# Minibinder variants against a bacterial phage-related protein

The target is a phage-related protein from bacteria.

Target sequence: MKPLRFLGDSLTRLREFDTDTKQDAGYQLDKVQHGEQPDDFKPMPSIGKGVEEIRIWDESGTYRVIYTARLADAVYVLHAFQKKTQATAKRDIDLAKARFAELMRSK

Starting binder sequence: MAKITISKNGKVLDSESVPDKGIEVVGVEELEPGEAYKLKIKFKGKIIPFYAFGEPNEEVKELEYEEVLSYLEKRLSR

Predicted complex (target, then binder):
């Protein structure tokens, strides 16, 4: 089982999810730590190879956790956010892309 | 946060006082020192992760038993 590592303020963003959604995100990340796939996910090649997005559905909207498990040492959480508009998604994608690029340079 | 407990009506429960409800903490992973922990909870034959969040200056993070139980039951019903 790989440990989790939260890049930048991604843990802070995850903690801002409501109580049930926050636990659900953790449940899905635990599956990834054990080499399984989340229940609902999408590959994110625009961010980078091996980057995926966990999708969590709630009455208040949809929540996303962008992560990569392509590295052997850990599962890296790049960003977590609630999807509200397409413009918000672009800003969130760009942040995750920057963090992924920095992660790959550090390895 | 240095320590995580589960309590009910102000009484701290340990794994032995909770087993009659089928809740047993079988592991803890430190996600961020003092800020975030993942509990591995055995409940009704399954291992379910439960996340505890606190501030570094919290000495004890107290989890309410009914909230923990409610989540575990919801997880199994999905």
């Amino acid at each position: 089982m790989k440990p989790l590592r939260f890049l930048g303020d991604s843990l802070t963003r995850l903690r801002e999810f409501d109580t049930d959604t926050k636990q659900d995100a953790g449940y899905q990340l635990d599956k990834v730590q054990h080499g399984e796939q989340p229940d609902d996910f999408k590959p994110m090649p625009s961010i980078g190879k091996g980057v995926e997005e966990i999708r969590i559905w709630d009455e208040s909207g949809t929540y996303r956790v962008i992560y990569t498990a392509r590295l052997a040492d850990a599962v890296y959480v790049l960003h977590a956010f609630q999807k509200k508009t397409q413009a918000t998604a672009k800003r969130d994608i760009d942040l995750a892309k920057a963090r992924f690029a920095e992660l790959m340079r550090s390895k | 946060m240095a320590k995580i407990t589960i309590s009910k009506n102000g009484k701290v429960l340990d794994s032995e006082s909770v087993p009659d409800k089928g809740i047993e903490v079988v592991g803890v992973e430190e996600l961020e020192p003092g800020e975030a922990y993942k509990l591995k909870i055995k409940f009704k034959g399954k291992i379910i992760p439960f996340y505890a969040f606190g501030e570094p200056n919290e000495e004890v993070k107290e989890l309410e038993y009914e909230e923990v139980l409610s989540y575990l039951e919801k997880r199994l019903s999905r």

All structures and binding effects described here come from computation, not from measurement.

## 1. F53Y

The binder bearing F53Y is predicted to engage the target less tightly than the starting design, which serves as the first template. Binder F53, on strand 4, rests against the target's R15 and K22, whose long aliphatic stems suit an aromatic ring. Tyrosine adds only a hydroxyl, which may be hard to accommodate there. The variant cannot be placed reliably on the target, so this is only an inference. F53 stays.

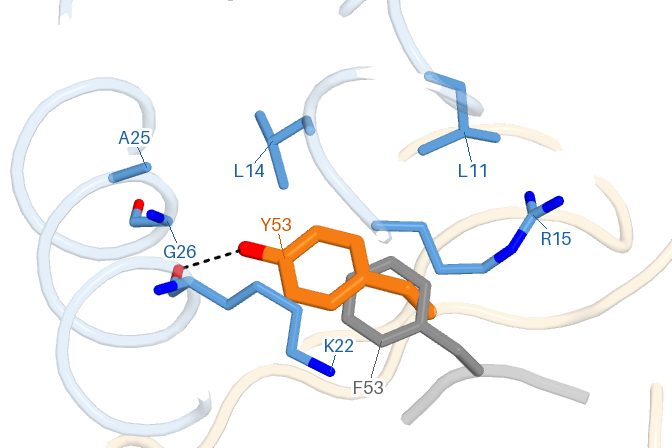
F53Y beside target L11, L14, R15, K22 and G26, with the old side chain in gray, the new one in orange and target residues in blue. Dashes in these pictures mark polar contacts in a single prediction; the text counts only contacts that most of the models share.

## 2. G54D

When G54D is applied, binding to the target is expected to weaken. Binder G54, on strand 4, hydrogen bonds to target R15 through its backbone. An aspartate might seem a natural partner for that arginine, but the model gives no dependable picture of the new complex. Aspartate is a poor strand former and would sit next to the binder's acidic E55, either of which could count against it. The template is unchanged.

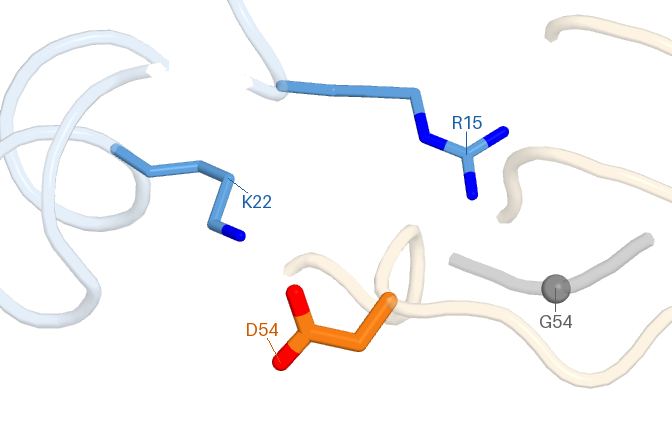
G54D, with the variant laid onto the template's pose, near target R15 and K22.

## 3. Y71F

Y71F makes the binder a worse predicted partner for the target. On binder helix 2, Y71 lies against target Q23 and hydrogen bonds to its backbone. Phenylalanine keeps the ring but lacks the hydroxyl needed for that bond. No trustworthy bound structure emerges, though the result suggests that a polar group is useful at this position. The change is dropped.

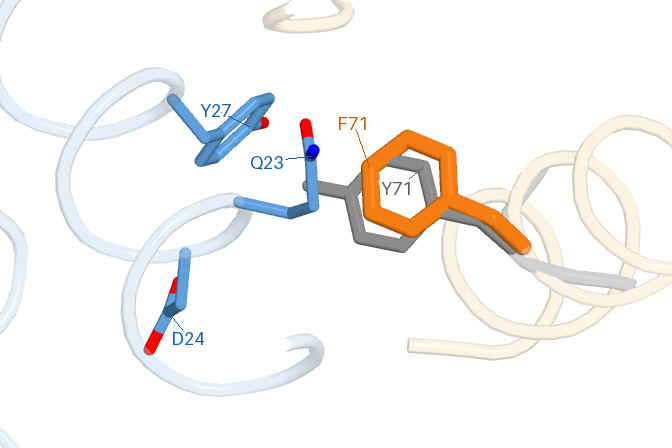
Y71F with target Q23, D24 and Y27.

## 4. G54L

G54L is flagged in the predictions as probably tighter than the template. The backbone hydrogen bond from binder position 54 to target R15 is present before and after, and leucine adds no steady contact, so the contacts do not explain the gain. One possibility is that replacing a flexible glycine steadies strand 4 in its bound shape. G54L enters the template.

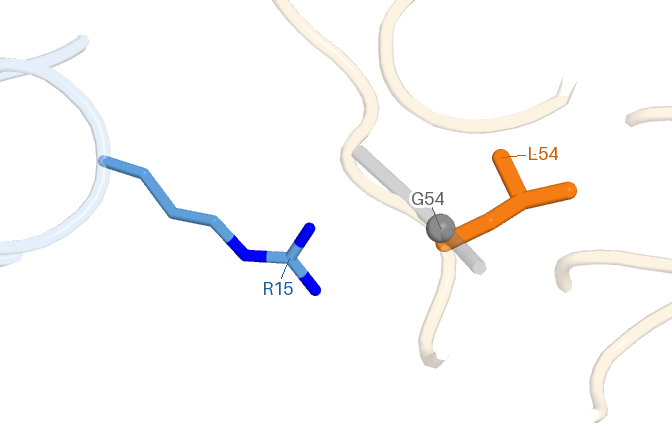
G54L next to target R15.

## 5. Y51M

For the Y51M variant, computed binding is stronger than that of the template. Binder Y51, on strand 4, touches target L14 and G26 while its backbone hydrogen bonds to target Q23. Methionine keeps that bond and the G26 contact, and leans on Q23 in place of L14. Its flexible, nonpolar chain may fit this helical surface more easily than a rigid ring. Although binder K38 loses its hydrogen bond to target Q33, Y51M is carried forward.

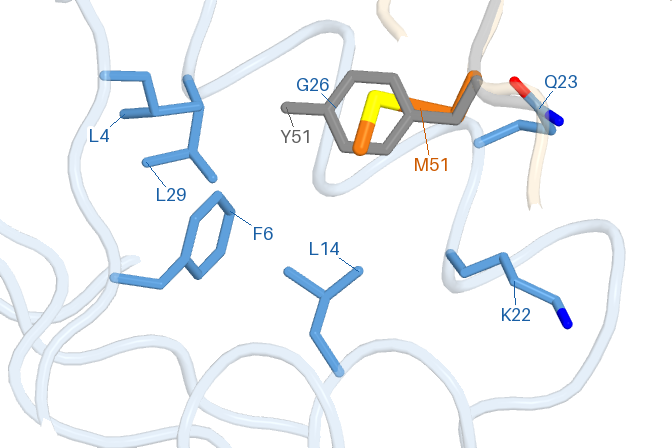
Y51M among target residues including L14, K22, Q23, G26 and L29.

## 6. P49A

The predicted effect of P49A is roughly neutral for binding. Binder P49, on strand 4, sits against target Y27 and D30, whereas alanine reaches only D30. Meanwhile binder K40 settles against target D30, forms a salt bridge with it and hydrogen bonds to target H34. These gains may offset the lost contact with the Y27 ring. With no clear advantage either way, the template keeps proline.

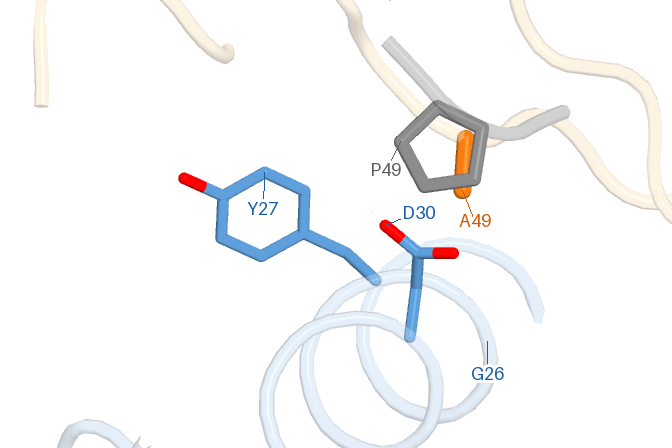
P49A facing target G26, Y27 and D30.

## 7. L31E

The binder bearing L31E is modelled as engaging the target far less tightly than the template does. Binder L31, on strand 2, covers the target's nonpolar strand residues L4 and F6. Glutamate retains only the L4 contact, and binder E29 loses its hydrogen bonds to the target's L4 backbone and Q33. New contacts from binder E35 to target L11 and R15 do not compensate. The likely cost is putting a charge on a hydrophobic patch. L31 is retained.

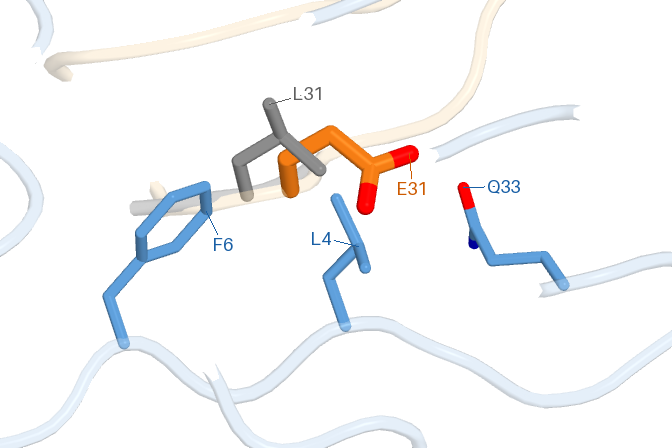
L31E with target L4, F6 and Q33.

## 8. K40S

With K40S applied, predicted binding should persist about unchanged. Binder K40, on strand 3, lies against M1 at the target's N terminus, while the shorter serine makes no lasting contact with the target. Elsewhere, binder R75 picks up packing against target D24. The M1 contact appears to contribute little, as is plausible for a chain end. The template keeps K40.

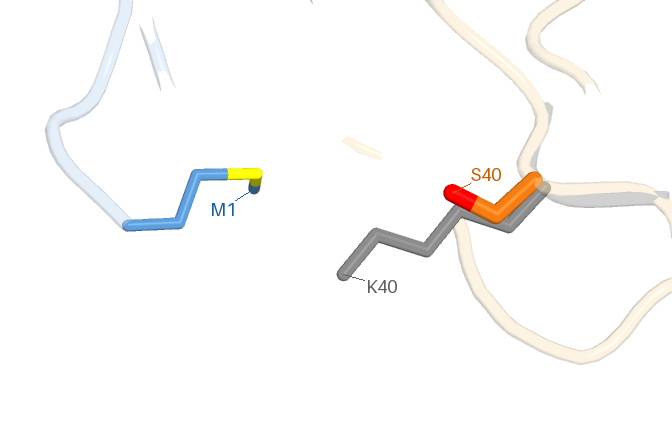
K40S near target M1.

## 9. P49H and R78K

Together, P49H and R78K make predicted binding far worse. Binder H49 touches target D30 and hydrogen bonds to it, but gives up proline's contact with target Y27. At the binder's C terminus, R78 forms a salt bridge with target D24 that lysine fails to maintain, despite having the same charge.

Binder E29 also loses its bond to the target's L4 backbone and ends up near the like-charged target D30. Crowding at 49, the missing salt bridge or both could be responsible. Neither change is kept.

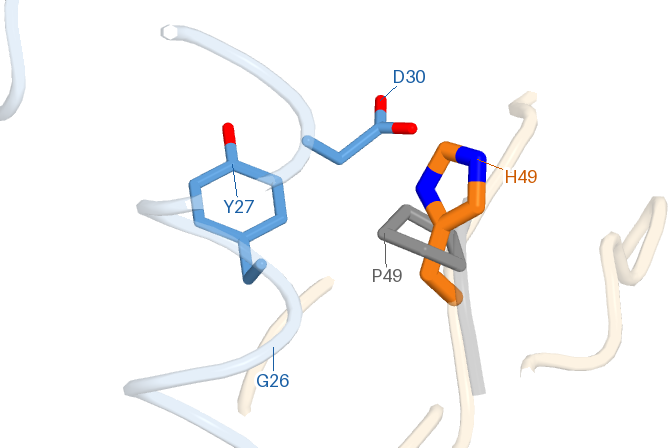
P49H beside target G26, Y27 and D30.

## 10. P19K and E32A

The pairing of P19K and E32A is computed to be probably tighter than the template. Binder position 19, in helix 1, has no steady contact with the target as either residue. On strand 2, binder E32 lies against target L11, which alanine only grazes. Binder K38 regains its hydrogen bond to target Q33.

Removing a carboxylate from beside a leucine may help, as may replacing a helical proline, but the two effects cannot be separated here. Both changes join the template.

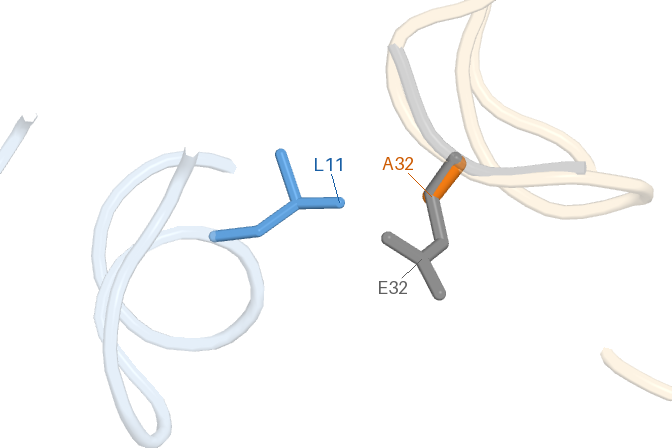
E32A next to target L11.

## 11. P49L

For the P49L variant, modelled binding is far weaker than that of the template. Leucine contacts target Y27 and D30 just as proline does, and the losses appear elsewhere. Binder E29 no longer bonds to the target's L4 backbone, binder L31 leaves target F6, and binder K40 leaves target M1. The larger side chain may prop the binder's sheet away from the target's N-terminal region. P49 stays.

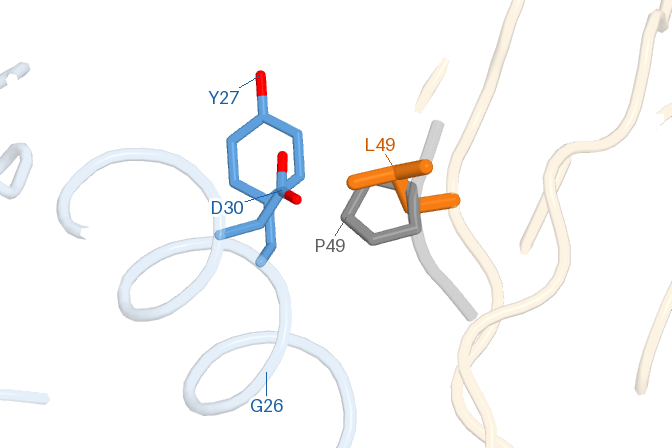
P49L with target G26, Y27 and D30.

## 12. L54Y and R75K

The combined effect of L54Y and R75K is predicted to be unfavorable for binding. Binder Y54 preserves the backbone hydrogen bond to target R15. On helix 2, binder K75 preserves both the salt bridge to target D24 and the contact with target Y27.

Further off, binder E35 gains a salt bridge to target R15, while binder K38 loses its bond to target Q33 and binder M51 its packing against target Q23. The contacts do not single out either change as the cause, and both are set aside.

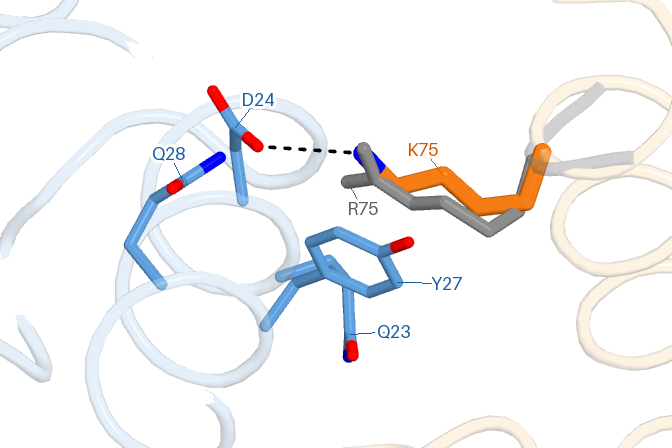
R75K near target Q23, D24, Y27 and Q28.

## 13. K38Y

The binder bearing K38Y is expected to hold the target far less tightly than the template does. Binder K38, on strand 3, lies along target D30, pairs with its charge and hydrogen bonds to target Q33. Tyrosine touches target G26 and D30 and hydrogen bonds to the target's backbone, but cannot supply a salt bridge. Binder E29, L31 and K40 also lose contacts with target L4, F6 and M1, respectively. Both the lost charge and the added bulk probably matter, and K38 is kept.

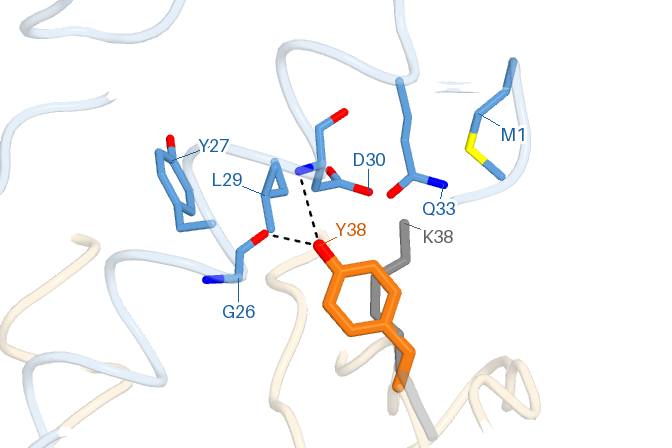
K38Y among target M1, G26, Y27, L29, D30 and Q33.

## 14. F43Y

When F43Y is applied, binding is predicted to stay much the same. Binder position 43 is on strand 3, and neither ring makes a persistent contact with the target. The extra hydroxyl seems to be tolerated because it lies away from the interface. The template retains F43.

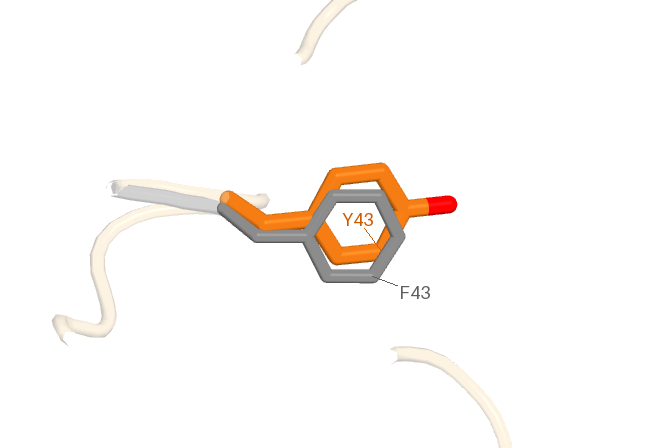
F43Y, with no target residue close enough to be drawn.

## 15. P49Y and K74N

P49Y with K74N makes the design bind far worse in the model. Binder Y49 gives up proline's seat on target Y27 and D30 and only brushes target Q23. On helix 2, the salt bridge from binder K74 to target D20 becomes a hydrogen bond from the neutral asparagine.

The binder shifts on the target. Its L31 forms a backbone-to-backbone hydrogen bond with target L4 but leaves F6, and its E29 loses the bonds to target L4 and Q33. A ring too large for position 49 could drive this movement, though the lost charge at 74 may share the blame. Neither change is adopted.

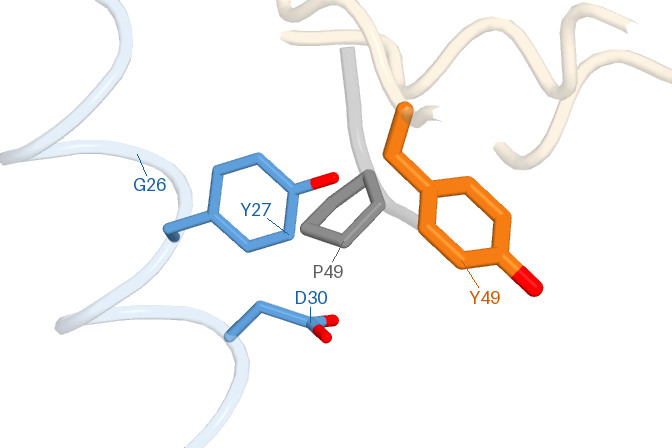
P49Y with target G26, Y27 and D30.

## 16. Y71Q

Y71Q comes out of the calculation as probably tighter than the template. Like tyrosine, binder Q71 rests against target Q23, but it hydrogen bonds to target D20 instead of the Q23 backbone. Binder R75 gains packing against target D24, while binder E67 comes near target D20, a possible repulsion. Read alongside Y71F, this suggests that position 71 benefits more from a hydrogen-bonding group than from an aromatic ring. Y71Q becomes part of the template.

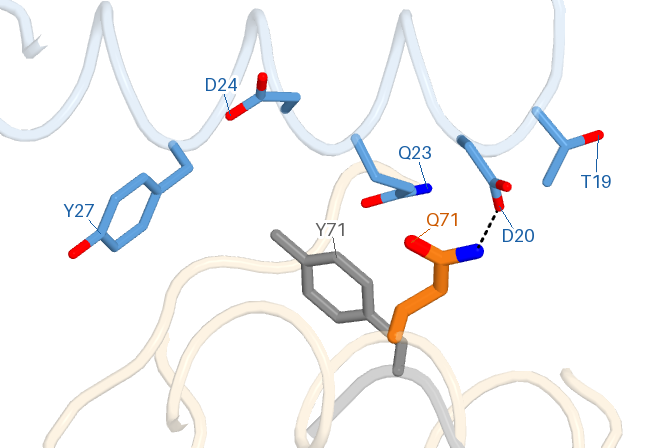
Y71Q beside target T19, D20, Q23, D24 and Y27.

## 17. L54D

In the L54D variant, predicted binding is far weaker than in the template. The backbone hydrogen bond from binder position 54 to target R15 survives, so the contacts offer no explanation. Aspartate has now fared poorly in place of both glycine and leucine. Its low strand propensity or its charge beside binder E55 may outweigh any attraction to the arginine. L54 stays.

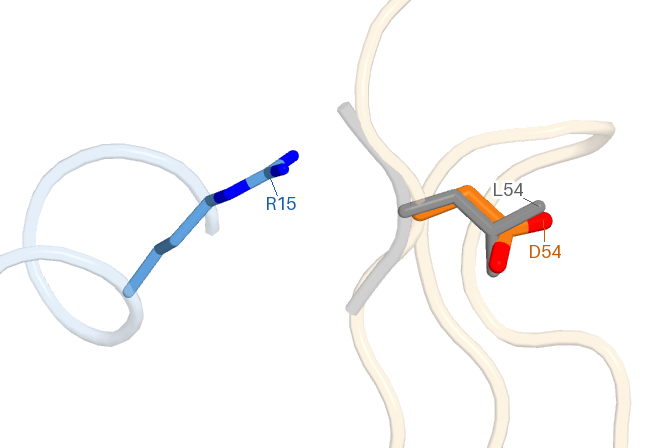
L54D next to target R15.

## 18. P49L and M51Y

The joint effect of P49L and M51Y is computed to be unfavorable for binding. Binder L49 only skims target Q23 and D30. Binder Y51 keeps the backbone bond to target Q23 and the G26 contact, takes over proline's former partners Y27 and D30, and hydrogen bonds to D30.

The binder moves as a whole, with its L31 gaining bonds to target L4 and Q33 as its E29 loses them, and L31 also parting from target F6. Each change runs against an earlier single-change result, so both may contribute. The template is unchanged.

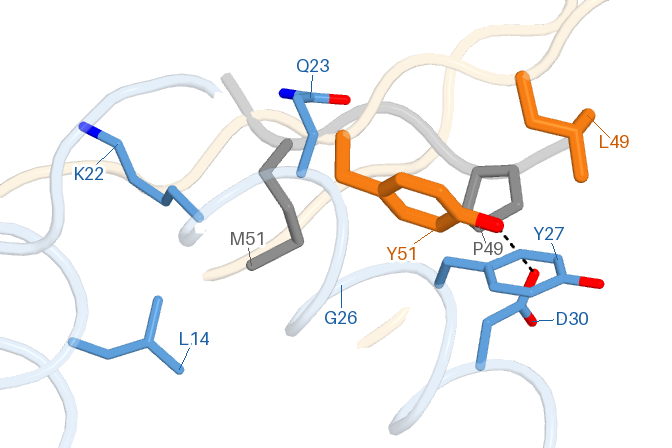
P49L and M51Y among target L14, K22, Q23, G26, Y27 and D30.

## Final design

The best design carries P19K, E32A, Y51M, G54L and Y71Q. It is predicted to bind far better than the starting design, and its interface is modelled with confidence.

Final binder sequence: MAKITISKNGKVLDSESVKDKGIEVVGVEELAPGEAYKLKIKFKGKIIPFMAFLEPNEEVKELEYEEVLSQLEKRLSR

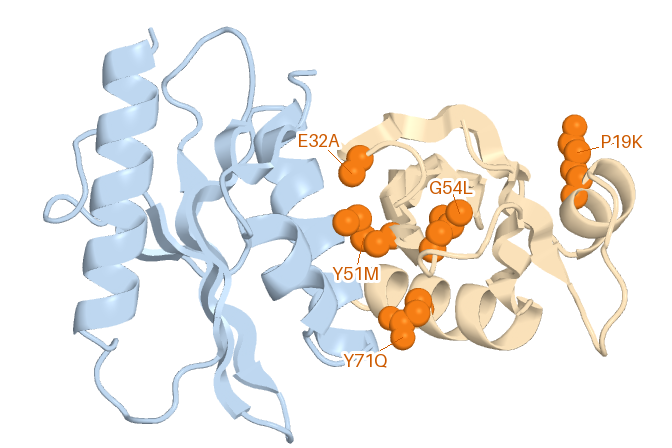
The final complex, with the target in pale blue, the binder in pale orange and side chains that differ from the start as orange spheres.

## What this target wants from a binder

Along binder strand 4, the predictions favor nonpolar side chains against the target's helical surface. Position 49 does best when small, as proline or alanine, beside target D30. Methionine is preferred to tyrosine at 51, over target Q23 and G26, and phenylalanine to tyrosine at 53, against target R15 and K22. Leucine is favored at 54, and also at 31 on strand 2, where it covers target L4 and F6.

Around this core, the predictions favor positive or polar partners for the target's aspartates: binder K38 for D30, K74 and Q71 for D20, and R75 and R78 near D24. Single changes support the choices at 38 and 71, whereas 74, 75 and 78 are varied only in pairs, as are 19 and 32. Binder positions 40 and 43 tolerate the changes tried.

The predictions argue against bulky residues at binder position 49, acidic residues at 31 or 54, tyrosine in place of K38, and a side chain at 71 that cannot hydrogen bond.